Biochemist: The target is a helix-turn-helix transcriptional regulator from unclassified Caudoviricetes, or possibly one domain of it: MPKVTLTESDRMRERLATVIRVEMARQGTTTAKVAEKMDISRGALHYKVQDPGKLTVRELGQVVRMLHIPKEDLMEAIYGR

The starting antibody Fv, its residues prefixed H: or L: and numbered sequentially along each chain, is: VH: EVKLEESGGGLVQPGGSMKLSCVASRFGDGLGLMNWVRQSPEKGLEWVAQIWDEEFNYATHYAESVKGRFTISRDDSKSSVYLQMNNLRAEDTGIYYCTGGKDWNWGQGTLVTVSA VL: DIVMTQAAPSVPVTPGESVSISCRSSKSHSELSYLSGLYWFLQRPGQSPQLLIYRTSNRASGVPDRFSGSGSGTAFTLRISRVEAEDVGVYYCMQATITSLTFGAGTKLELK

This is the structural model for those sequences.
């Protein structure tokens, strides 16, 4: 198969997913606890963390606030570098 | 609030082995990413090892100075992190702290002395 | 390999004075993973280290607002306004990546 070049949108979503997953691990929180505060199922949040493009703007805001993701990290995830 | 307590330190001869334990008292979330960091007058704070949580398949990383001799492990059901130290050297002497998690909490440390 | 340099091994200060402590990384943010972060810890005499600042500029829970962090690229600064006697101790910067942590050698804050 030819190698598919990732788009910037693909790279942005990957960076954002990684930021969320890394921050959850560093804080020692769980998908279940975050999902409970967002009033969605644990399974739904799991899939949205794997592909943050499925998060609504509201949901992204909730995740960022709950995890205390610094503005710098969020900006780098979205804009790249 | 998470409180961390290290144990298992003591006096050991060069070439010996020792296992450190860290127990967390938890009032909320899991342990998260956990580390061992040691401190000596000569080197100050020096990172030794880390272990990620289940989400990252318990991935481990080590400082080059301990790689192959030390093994970090965890048992989340006991809220515990461990450091197996083999083939100890004089330069491994120091206070060993367990640290990490949400507030980057530190235990009180346990002293390891490697002396002939 | 990352080297963290705190050029000043000690800084004398008078209570009420403001002070800055510098930290430099051998690798810029662009050379490190975007998941890297710069942290500051204080170790008071006879105590374990405690977190002051995470990810360059965010104060940890319970840390007074007279502590602030800043920086970008390779150069980082911890500022302490209106130093108090309880602020004495050794200040360490630390760079975290996904696979490693690296501490600076520390800067001791001493009262004159």
């Amino acid at each position: 198969m030819p190698k598919v070049t990732l788009t910037e949108s693909d790279r942005m979503r990957e960076r954002l997913a990684t930021v969320i997953r890394v921050e959850m691990a560093r804080q020692g929180t769980t998908t279940a606890k975050v999902a409970e505060k967002m009033d969605i199922s644990r399974g739904a949040l799991h899939y949205k963390v794997q592909d943050p493009g499925k998060l609504t703007v509201r949901e992204l805001g909730q995740v960022v606030r709950m995890l205390h993701i610094p503005k710098e990290d969020l900006m780098e995830a979205i804009y790249g570098r | 609030e998470v409180k961390l307590e290290e144990s298992g330190g003591g006096l050991v001869q060069p070439g010996g082995s020792m296992k450190l334990s860290c127990v967390a008292s938890r009032f909320g979330d899991g342990l998260g990413l956990m580390n061992w960091v040691r401190q000596s007058p000569e080197k100050g704070l020096e990172w030794v090892a880390q272990i990620w949580d289940e989400e990252f398949n318990y991935a481990t990383h080590y400082a080059e100075s301990v790689k192959g001799r030390f093994t970090i492990s965890r048992d989340d059901s006991k809220s515990s992190v461990y450091l197996q130290m083999n083939n100890l050297r004089a330069e491994d002497t120091g206070i060993y702290y367990c640290t990490g998690g949400k507030d980057w909490n530190w235990g009180q440390g346990t002293l390891v002395t490697v002396s002939a | 390999d990352i080297v963290m340099t705190q050029a000043a091994p000690s800084v004398p200060v008078t209570p009420g004075e403001s002070v800055s402590i510098s930290c430099r990384s051998s690798k810029s943010h662009s050379e490190l993973s975007y998941l890297s972060g710069l942290y500051w810890f204080l170790q008071r005499p006879g105590q374990s280290p405690q977190l002051l600042i995470y990810r360059t500029s965010n104060r940890a829970s319970g840390v007074p607002d007279r502590f602030s962090g800043s920086g970008s690229g390779t150069a980082f600064t911890l500022r302490i306004s209106r130093v108090e006697a309880e602020d004495v101790g050794v200040y360490y910067c630390m760079q975290a990546t996904i696979t490693s942590l690296t501490f600076g050698a520390g800067t001791k804050l001493e009262l004159k």

Structural biologist: Every structure and binding effect here is a computed estimate, with no experiment behind it.

Biochemist: The first mutant is L to D at position H:33. What does that leucine do?

Structural biologist: It rests against the target's R26, and its backbone hydrogen bonds to that of A25. The mutant ranks far lower than the starting design, which remains the current lead. No reliable binding arrangement emerges. Aspartate might seem a natural partner for arginine, but it probably pays heavily for shedding water where leucine offers a nonpolar surface.

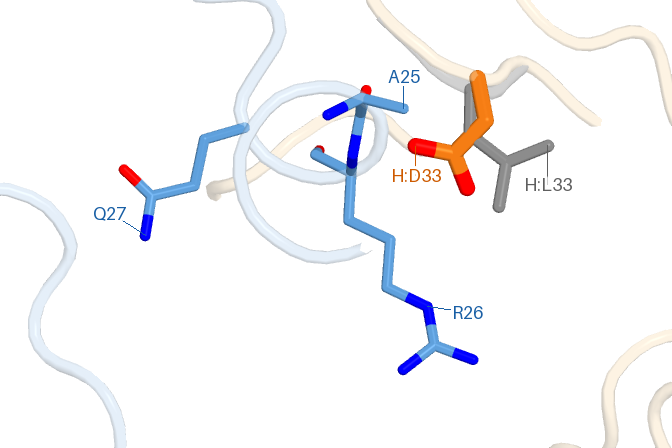
L to D at position H:33, overlaid on the earlier pose near A25, R26 and Q27, with the old side chain gray, the new one orange and target residues blue. Only one of the repeated predictions is pictured each time, with dashes for its possible hydrogen bonds; some don't hold up in repeat predictions, and the text doesn't count them.

Biochemist: What about D to S at position H:29 with D to E at position H:53?

Structural biologist: H:D29 touches the target's T29 and forms a salt bridge with K33, while H:D53 sits against A25. The pair comes out far behind in the prediction and is dropped. The antibody cannot be placed with confidence. Losing the salt bridge or crowding A25 could be responsible, but this mutant cannot separate them.

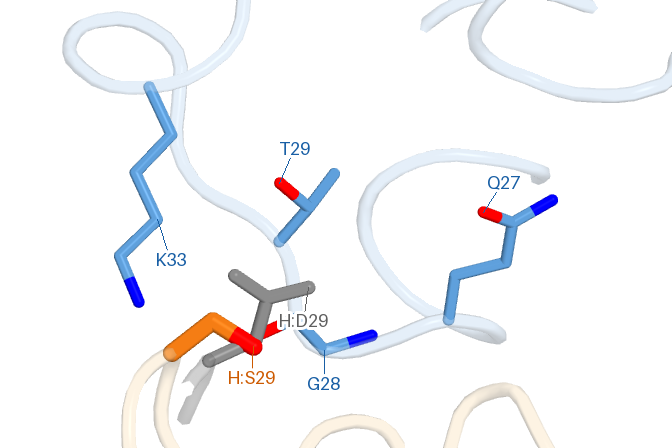
D to S at position H:29, overlaid on the earlier pose near target G28, T29 and K33.

Biochemist: And G to D at position H:32?

Structural biologist: This CDR-H1 glycine only grazes the target's A25 and G28. The mutant ranks much lower, so glycine stays. There is no dependable complex to inspect, but I suspect the loop has little room for a charged side chain, or needs a backbone shape that glycine allows.

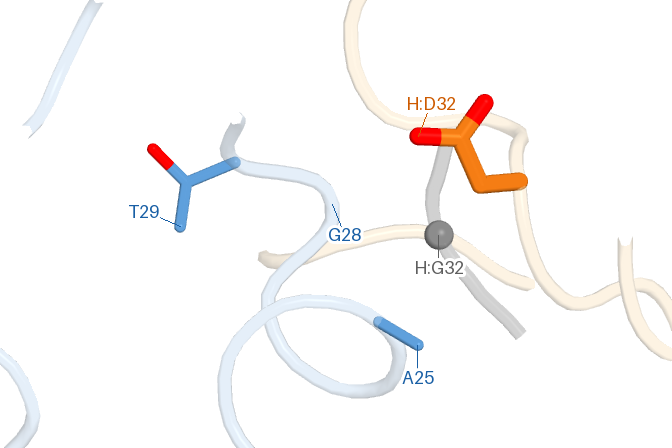
G to D at position H:32, with target A25, G28 and T29.

Biochemist: How does L to F at position H:33 fare alongside H to W at position L:29?

Structural biologist: H:L33 contacts the target's A25 and R26, and L:H29 leans on E76 and hydrogen bonds to it. Together the mutations fall far behind in the prediction, and neither is kept. The binding geometry becomes uncertain. Both side chains grow, so crowding is plausible at either site.

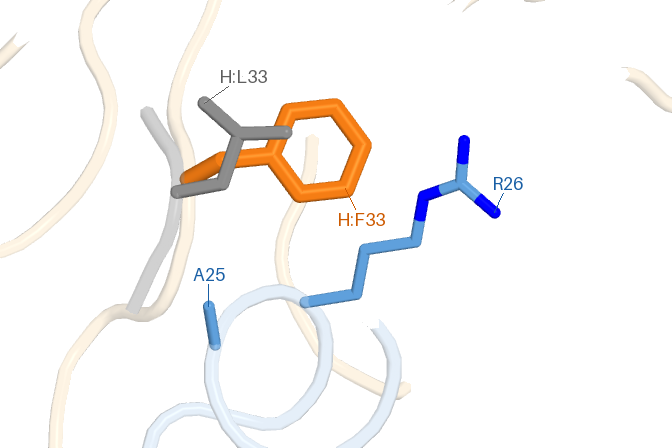
L to F at position H:33, with target A25 and R26.

Biochemist: What happens with D to Q at position H:29?

Structural biologist: That replaces the aspartate touching the target's T29 and pairing with K33. The ranking is essentially unchanged, and the starting design is still the current lead. Glutamine just brushes G28 and K33, while H:W52 gains contact with R26. The salt bridge appears dispensable, which shifts suspicion for the earlier double mutant toward H:53, though serine may behave differently from glutamine.

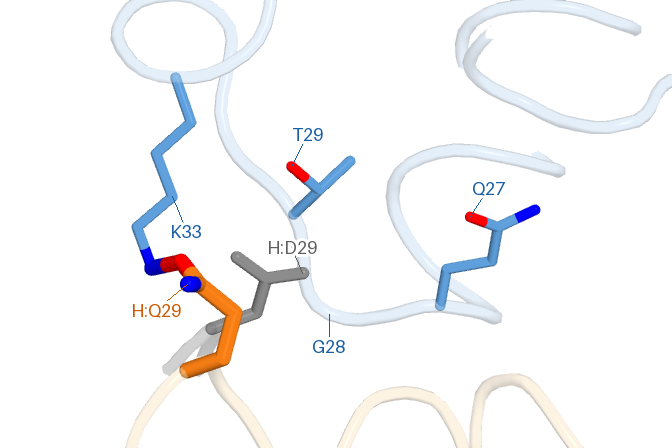
D to Q at position H:29, with target G28, T29 and K33.

Biochemist: Next is F to I at position H:56. Where does that sit?

Structural biologist: In CDR-H2, with its ring against R21, V22 and A25 on a target helix. The mutant comes out ahead in the prediction and becomes the current lead. Isoleucine keeps V22 and A25, H:E55 now lies against R21 and A25, and H:W52 reaches R26, although L:I98 loses V22. A smaller, branched hydrophobe may let its neighbors settle closer to the helix.

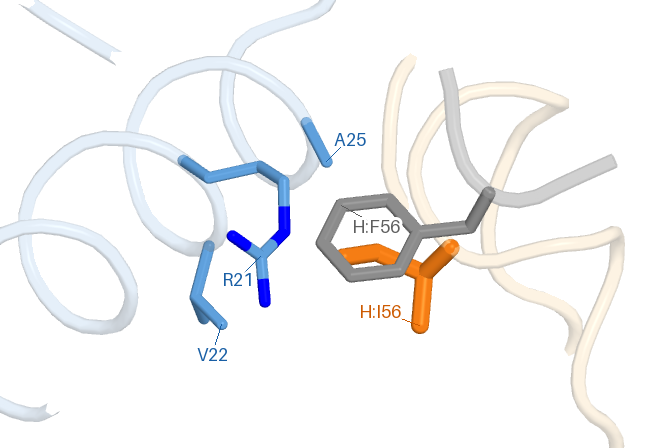
F to I at position H:56, with target R21, V22 and A25.

Biochemist: On that background, what about Y to F at position L:34?

Structural biologist: In the current lead, this CDR-L1 tyrosine lies against the target's V19 and E76. Phenylalanine ranks far lower and is discarded. Removing just the hydroxyl leaves no trustworthy placement. A fully nonpolar ring may suit this partly charged patch poorly, but the contacts do not explain so large a drop.

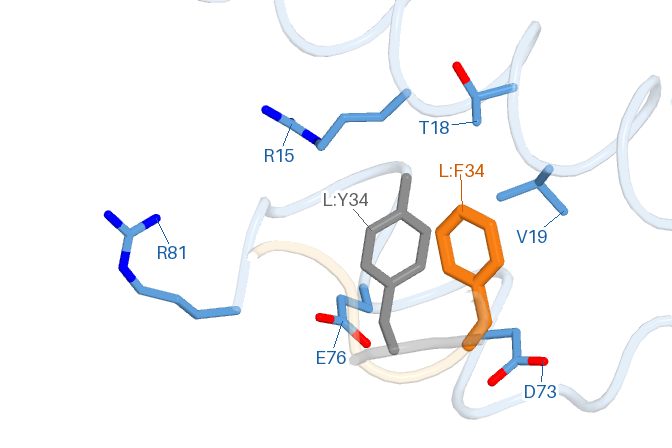
Y to F at position L:34, with target R15, V19 and E76.

Biochemist: And Y to S at position L:54?

Structural biologist: That framework tyrosine makes only glancing contact with the target's H68. The mutant comes out behind in the prediction, so tyrosine stays. Serine has no persistent target contact. Elsewhere, backbone hydrogen bonds appear from H:E55 to R21 and from L:L35 to R26, while one between H:L33 and R26 disappears. Perhaps the ring helps position the nearby loops.

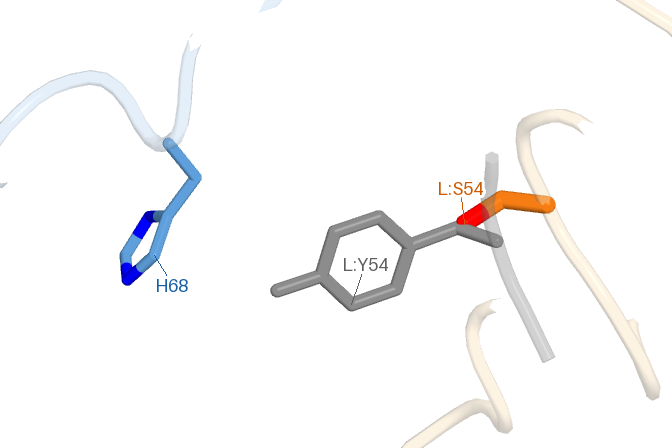
Y to S at position L:54, with target H68.

Biochemist: What does D to E at position H:29 do?

Structural biologist: The aspartate touches the target's T29 and K33 and is salt-bridged to the latter. Glutamate ranks about level with the current lead and is not adopted. Like glutamine, it only skims G28 and K33, again suggesting that this ion pair contributes little.

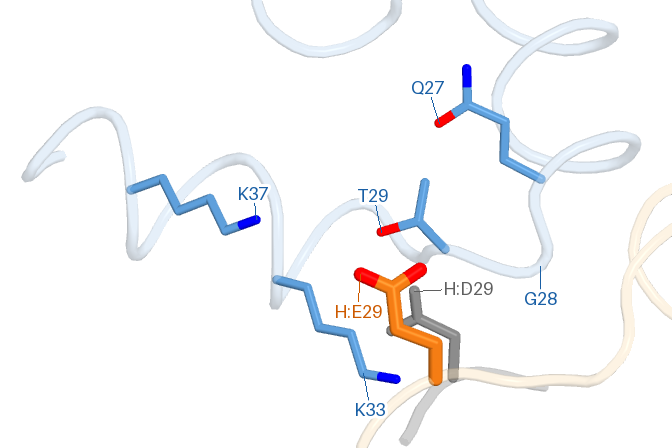
D to E at position H:29, with target G28, T29 and K33.

Biochemist: How about E to N at position H:55, plus S to G at position L:33?

Structural biologist: H:E55 rests on the target's R21 and A25, while L:S33 has no lasting contact. This mutant ranks higher, and both mutations enter the current lead. H:N55 touches M24 and A25, makes a backbone hydrogen bond to R21, and hydrogen bonds to the backbone of T29. The target's R26 trades contacts with H:L33 for backbone hydrogen bonds from H:K102 and L:L35, and H:I56 exchanges A25 for R21.

The shorter, neutral amide seems to fit here. L:G33 still makes no regular contact, but it could relax its loop, so neither mutation gets sole credit.

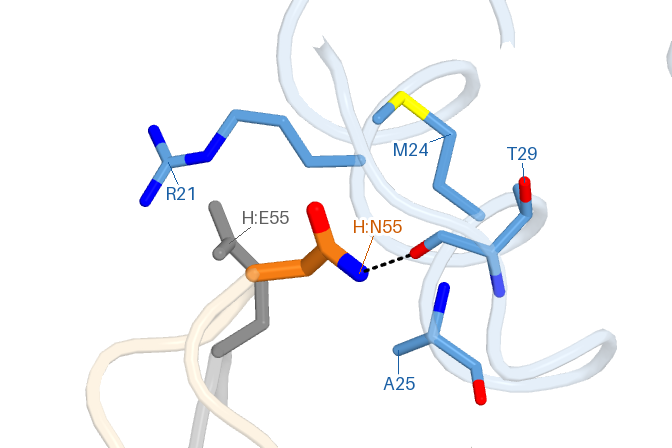
E to N at position H:55, with target R21, M24, A25 and T29.

Biochemist: Now take Y to L at position L:34 with A to E at position L:96.

Structural biologist: The tyrosine now touches the target's R15, V19 and E76, and the CDR-L3 alanine has no consistent target partner. The prediction puts the pair ahead, making it the current lead. Leucine keeps those contacts and adds T18, which L:L35 also reaches, while L:E96 forms a salt bridge with R26.

That acid may ease repulsion between R26 and the nearby L:R55, and leucine may fit the helix better than a flat ring. Their contributions cannot be separated, but in this combination a hydroxyl at L:34 is evidently unnecessary.

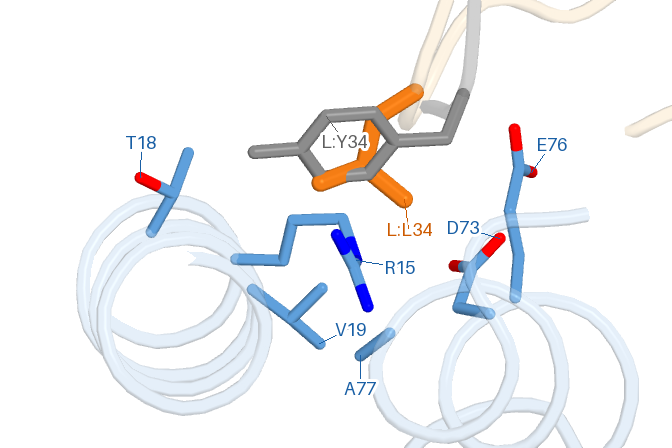
Y to L at position L:34, with target R15, T18, V19 and E76.

Biochemist: What about W to Y at position H:52?

Structural biologist: This CDR-H2 tryptophan covers the target's V22, A25 and R26. Tyrosine ranks higher and is carried into the current lead. It keeps V22 and A25, while H:L33 regains contact with R26. L:H29 moves its hydrogen bond from E76 to D73, and L:L34 swaps T18 for D73. The smaller ring plausibly covers the nonpolar patch while leaving R26 more room among its other partners.

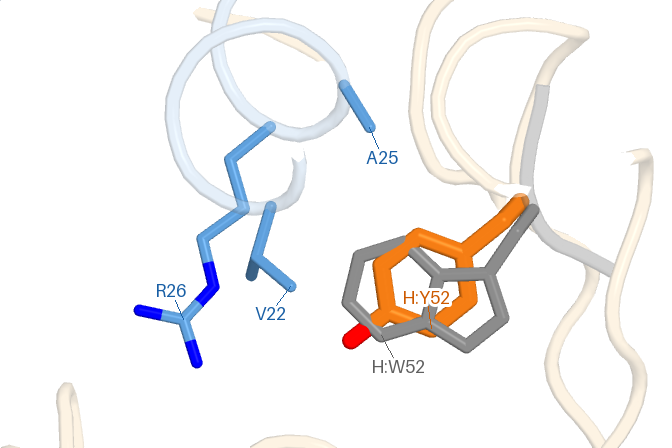
W to Y at position H:52, with target V22, A25 and R26.

Biochemist: And L to R at position L:34 together with L to F at position L:35?

Structural biologist: L:L34 contacts the target's R15, V19, D73 and E76. L:L35 sits against V19, V22 and D73, with backbone hydrogen bonds to R26 and D73. The mutant comes out far behind in the prediction, so both leucines stay.

Arginine gains A77 and a backbone hydrogen bond to E76, but loses V19 and brings positive charge close to R15. Phenylalanine reaches T18 and stays on V19 and V22, yet H:Y52 and L:I98 both lose V22, and H:N55 loses its bond to R21. Repulsion, crowding or both could account for the drop.

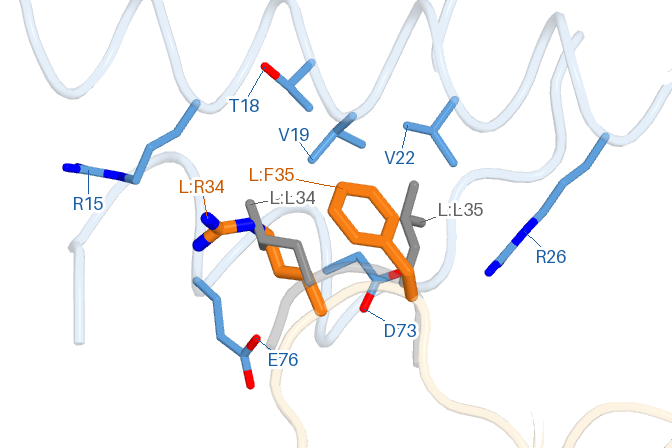
L to R at position L:34 and L to F at position L:35, with target R15, V19, V22, D73 and E76.

Biochemist: How do H to R at position L:29 and T to I at position L:56 fare together?

Structural biologist: The histidine touches the target's E72 and hydrogen bonds to D73, while the CDR-L2 threonine has no stable contact. The ranking hardly moves, and the current lead stands. Arginine forms salt bridges with D73 and E76 and bonds to the backbone of E72, whereas isoleucine remains unengaged. The cost of desolvating and ordering a long side chain may cancel what those bridges offer.

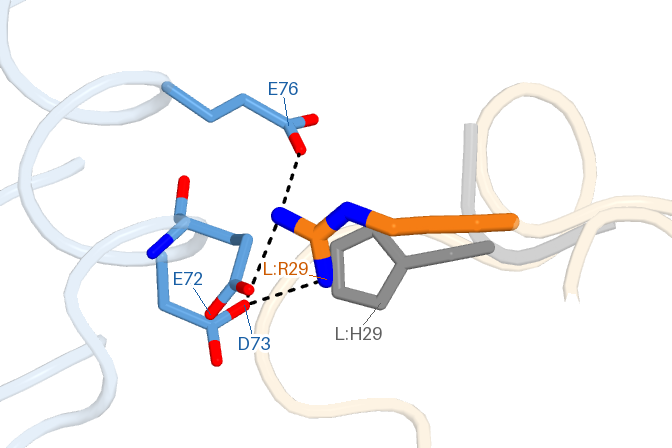
H to R at position L:29, with target E72, D73 and E76.

Biochemist: What about S to A at position L:30 with G to Q at position L:37?

Structural biologist: Neither original CDR-L1 residue consistently meets the target. The mutant comes out roughly even in the prediction and is not retained. Alanine grazes the target's R81 and glutamine grazes R26, probably too lightly to matter.

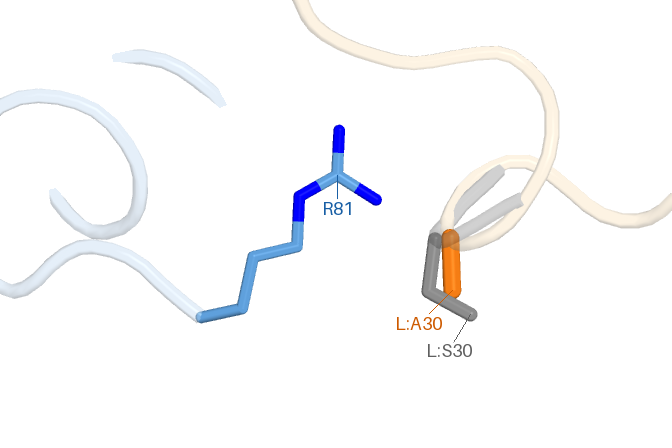
S to A at position L:30, with target R81.

Biochemist: Which design ranks highest overall?

Structural biologist: The current lead, which comes out far ahead of the start in the prediction. It carries H:Y52, H:N55, H:I56, L:G33, L:L34 and L:E96, and its sequence is: VH: EVKLEESGGGLVQPGGSMKLSCVASRFGDGLGLMNWVRQSPEKGLEWVAQIYDENINYATHYAESVKGRFTISRDDSKSSVYLQMNNLRAEDTGIYYCTGGKDWNWGQGTLVTVSA VL: DIVMTQAAPSVPVTPGESVSISCRSSKSHSELGLLSGLYWFLQRPGQSPQLLIYRTSNRASGVPDRFSGSGSGTAFTLRISRVEAEDVGVYYCMQETITSLTFGAGTKLELK

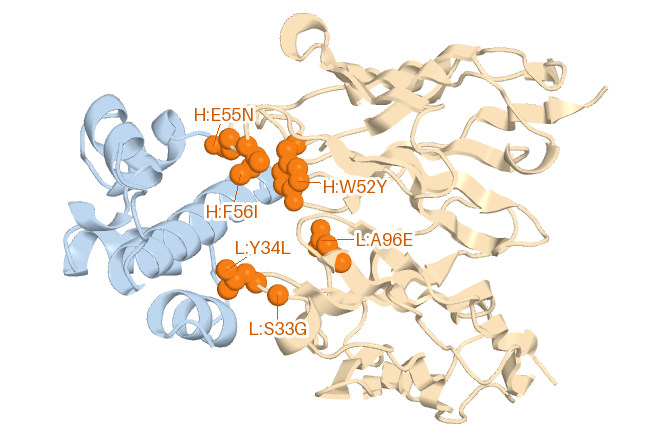
The whole final complex, with the target pale blue, the binder pale orange and side chains that differ from the start as orange spheres.

Biochemist: So what does this target want from a binder?

Structural biologist: The predictions favor moderately sized side chains covering its helical V19, V22 and A25. Isoleucine at H:56 and tyrosine at H:52 each rank higher than a bulkier predecessor, and L:L34, L:L35 and L:I98 complete that surface. Around it, they favor an acid at L:96 facing the target's R26 and a short amide at H:55 near R21 and T29, though each comes paired with another mutation.

They also favor keeping H:G32, H:L33, the framework L:Y54 and, less certainly, H:D53. Salt bridges from H:29 or L:29 seem to add little. The changes predicted to be worth avoiding are aspartate at H:32 or H:33, phenylalanine at L:34, larger rings at H:33 and L:29 together, and arginine at L:34, beside the target's R15, combined with phenylalanine at L:35.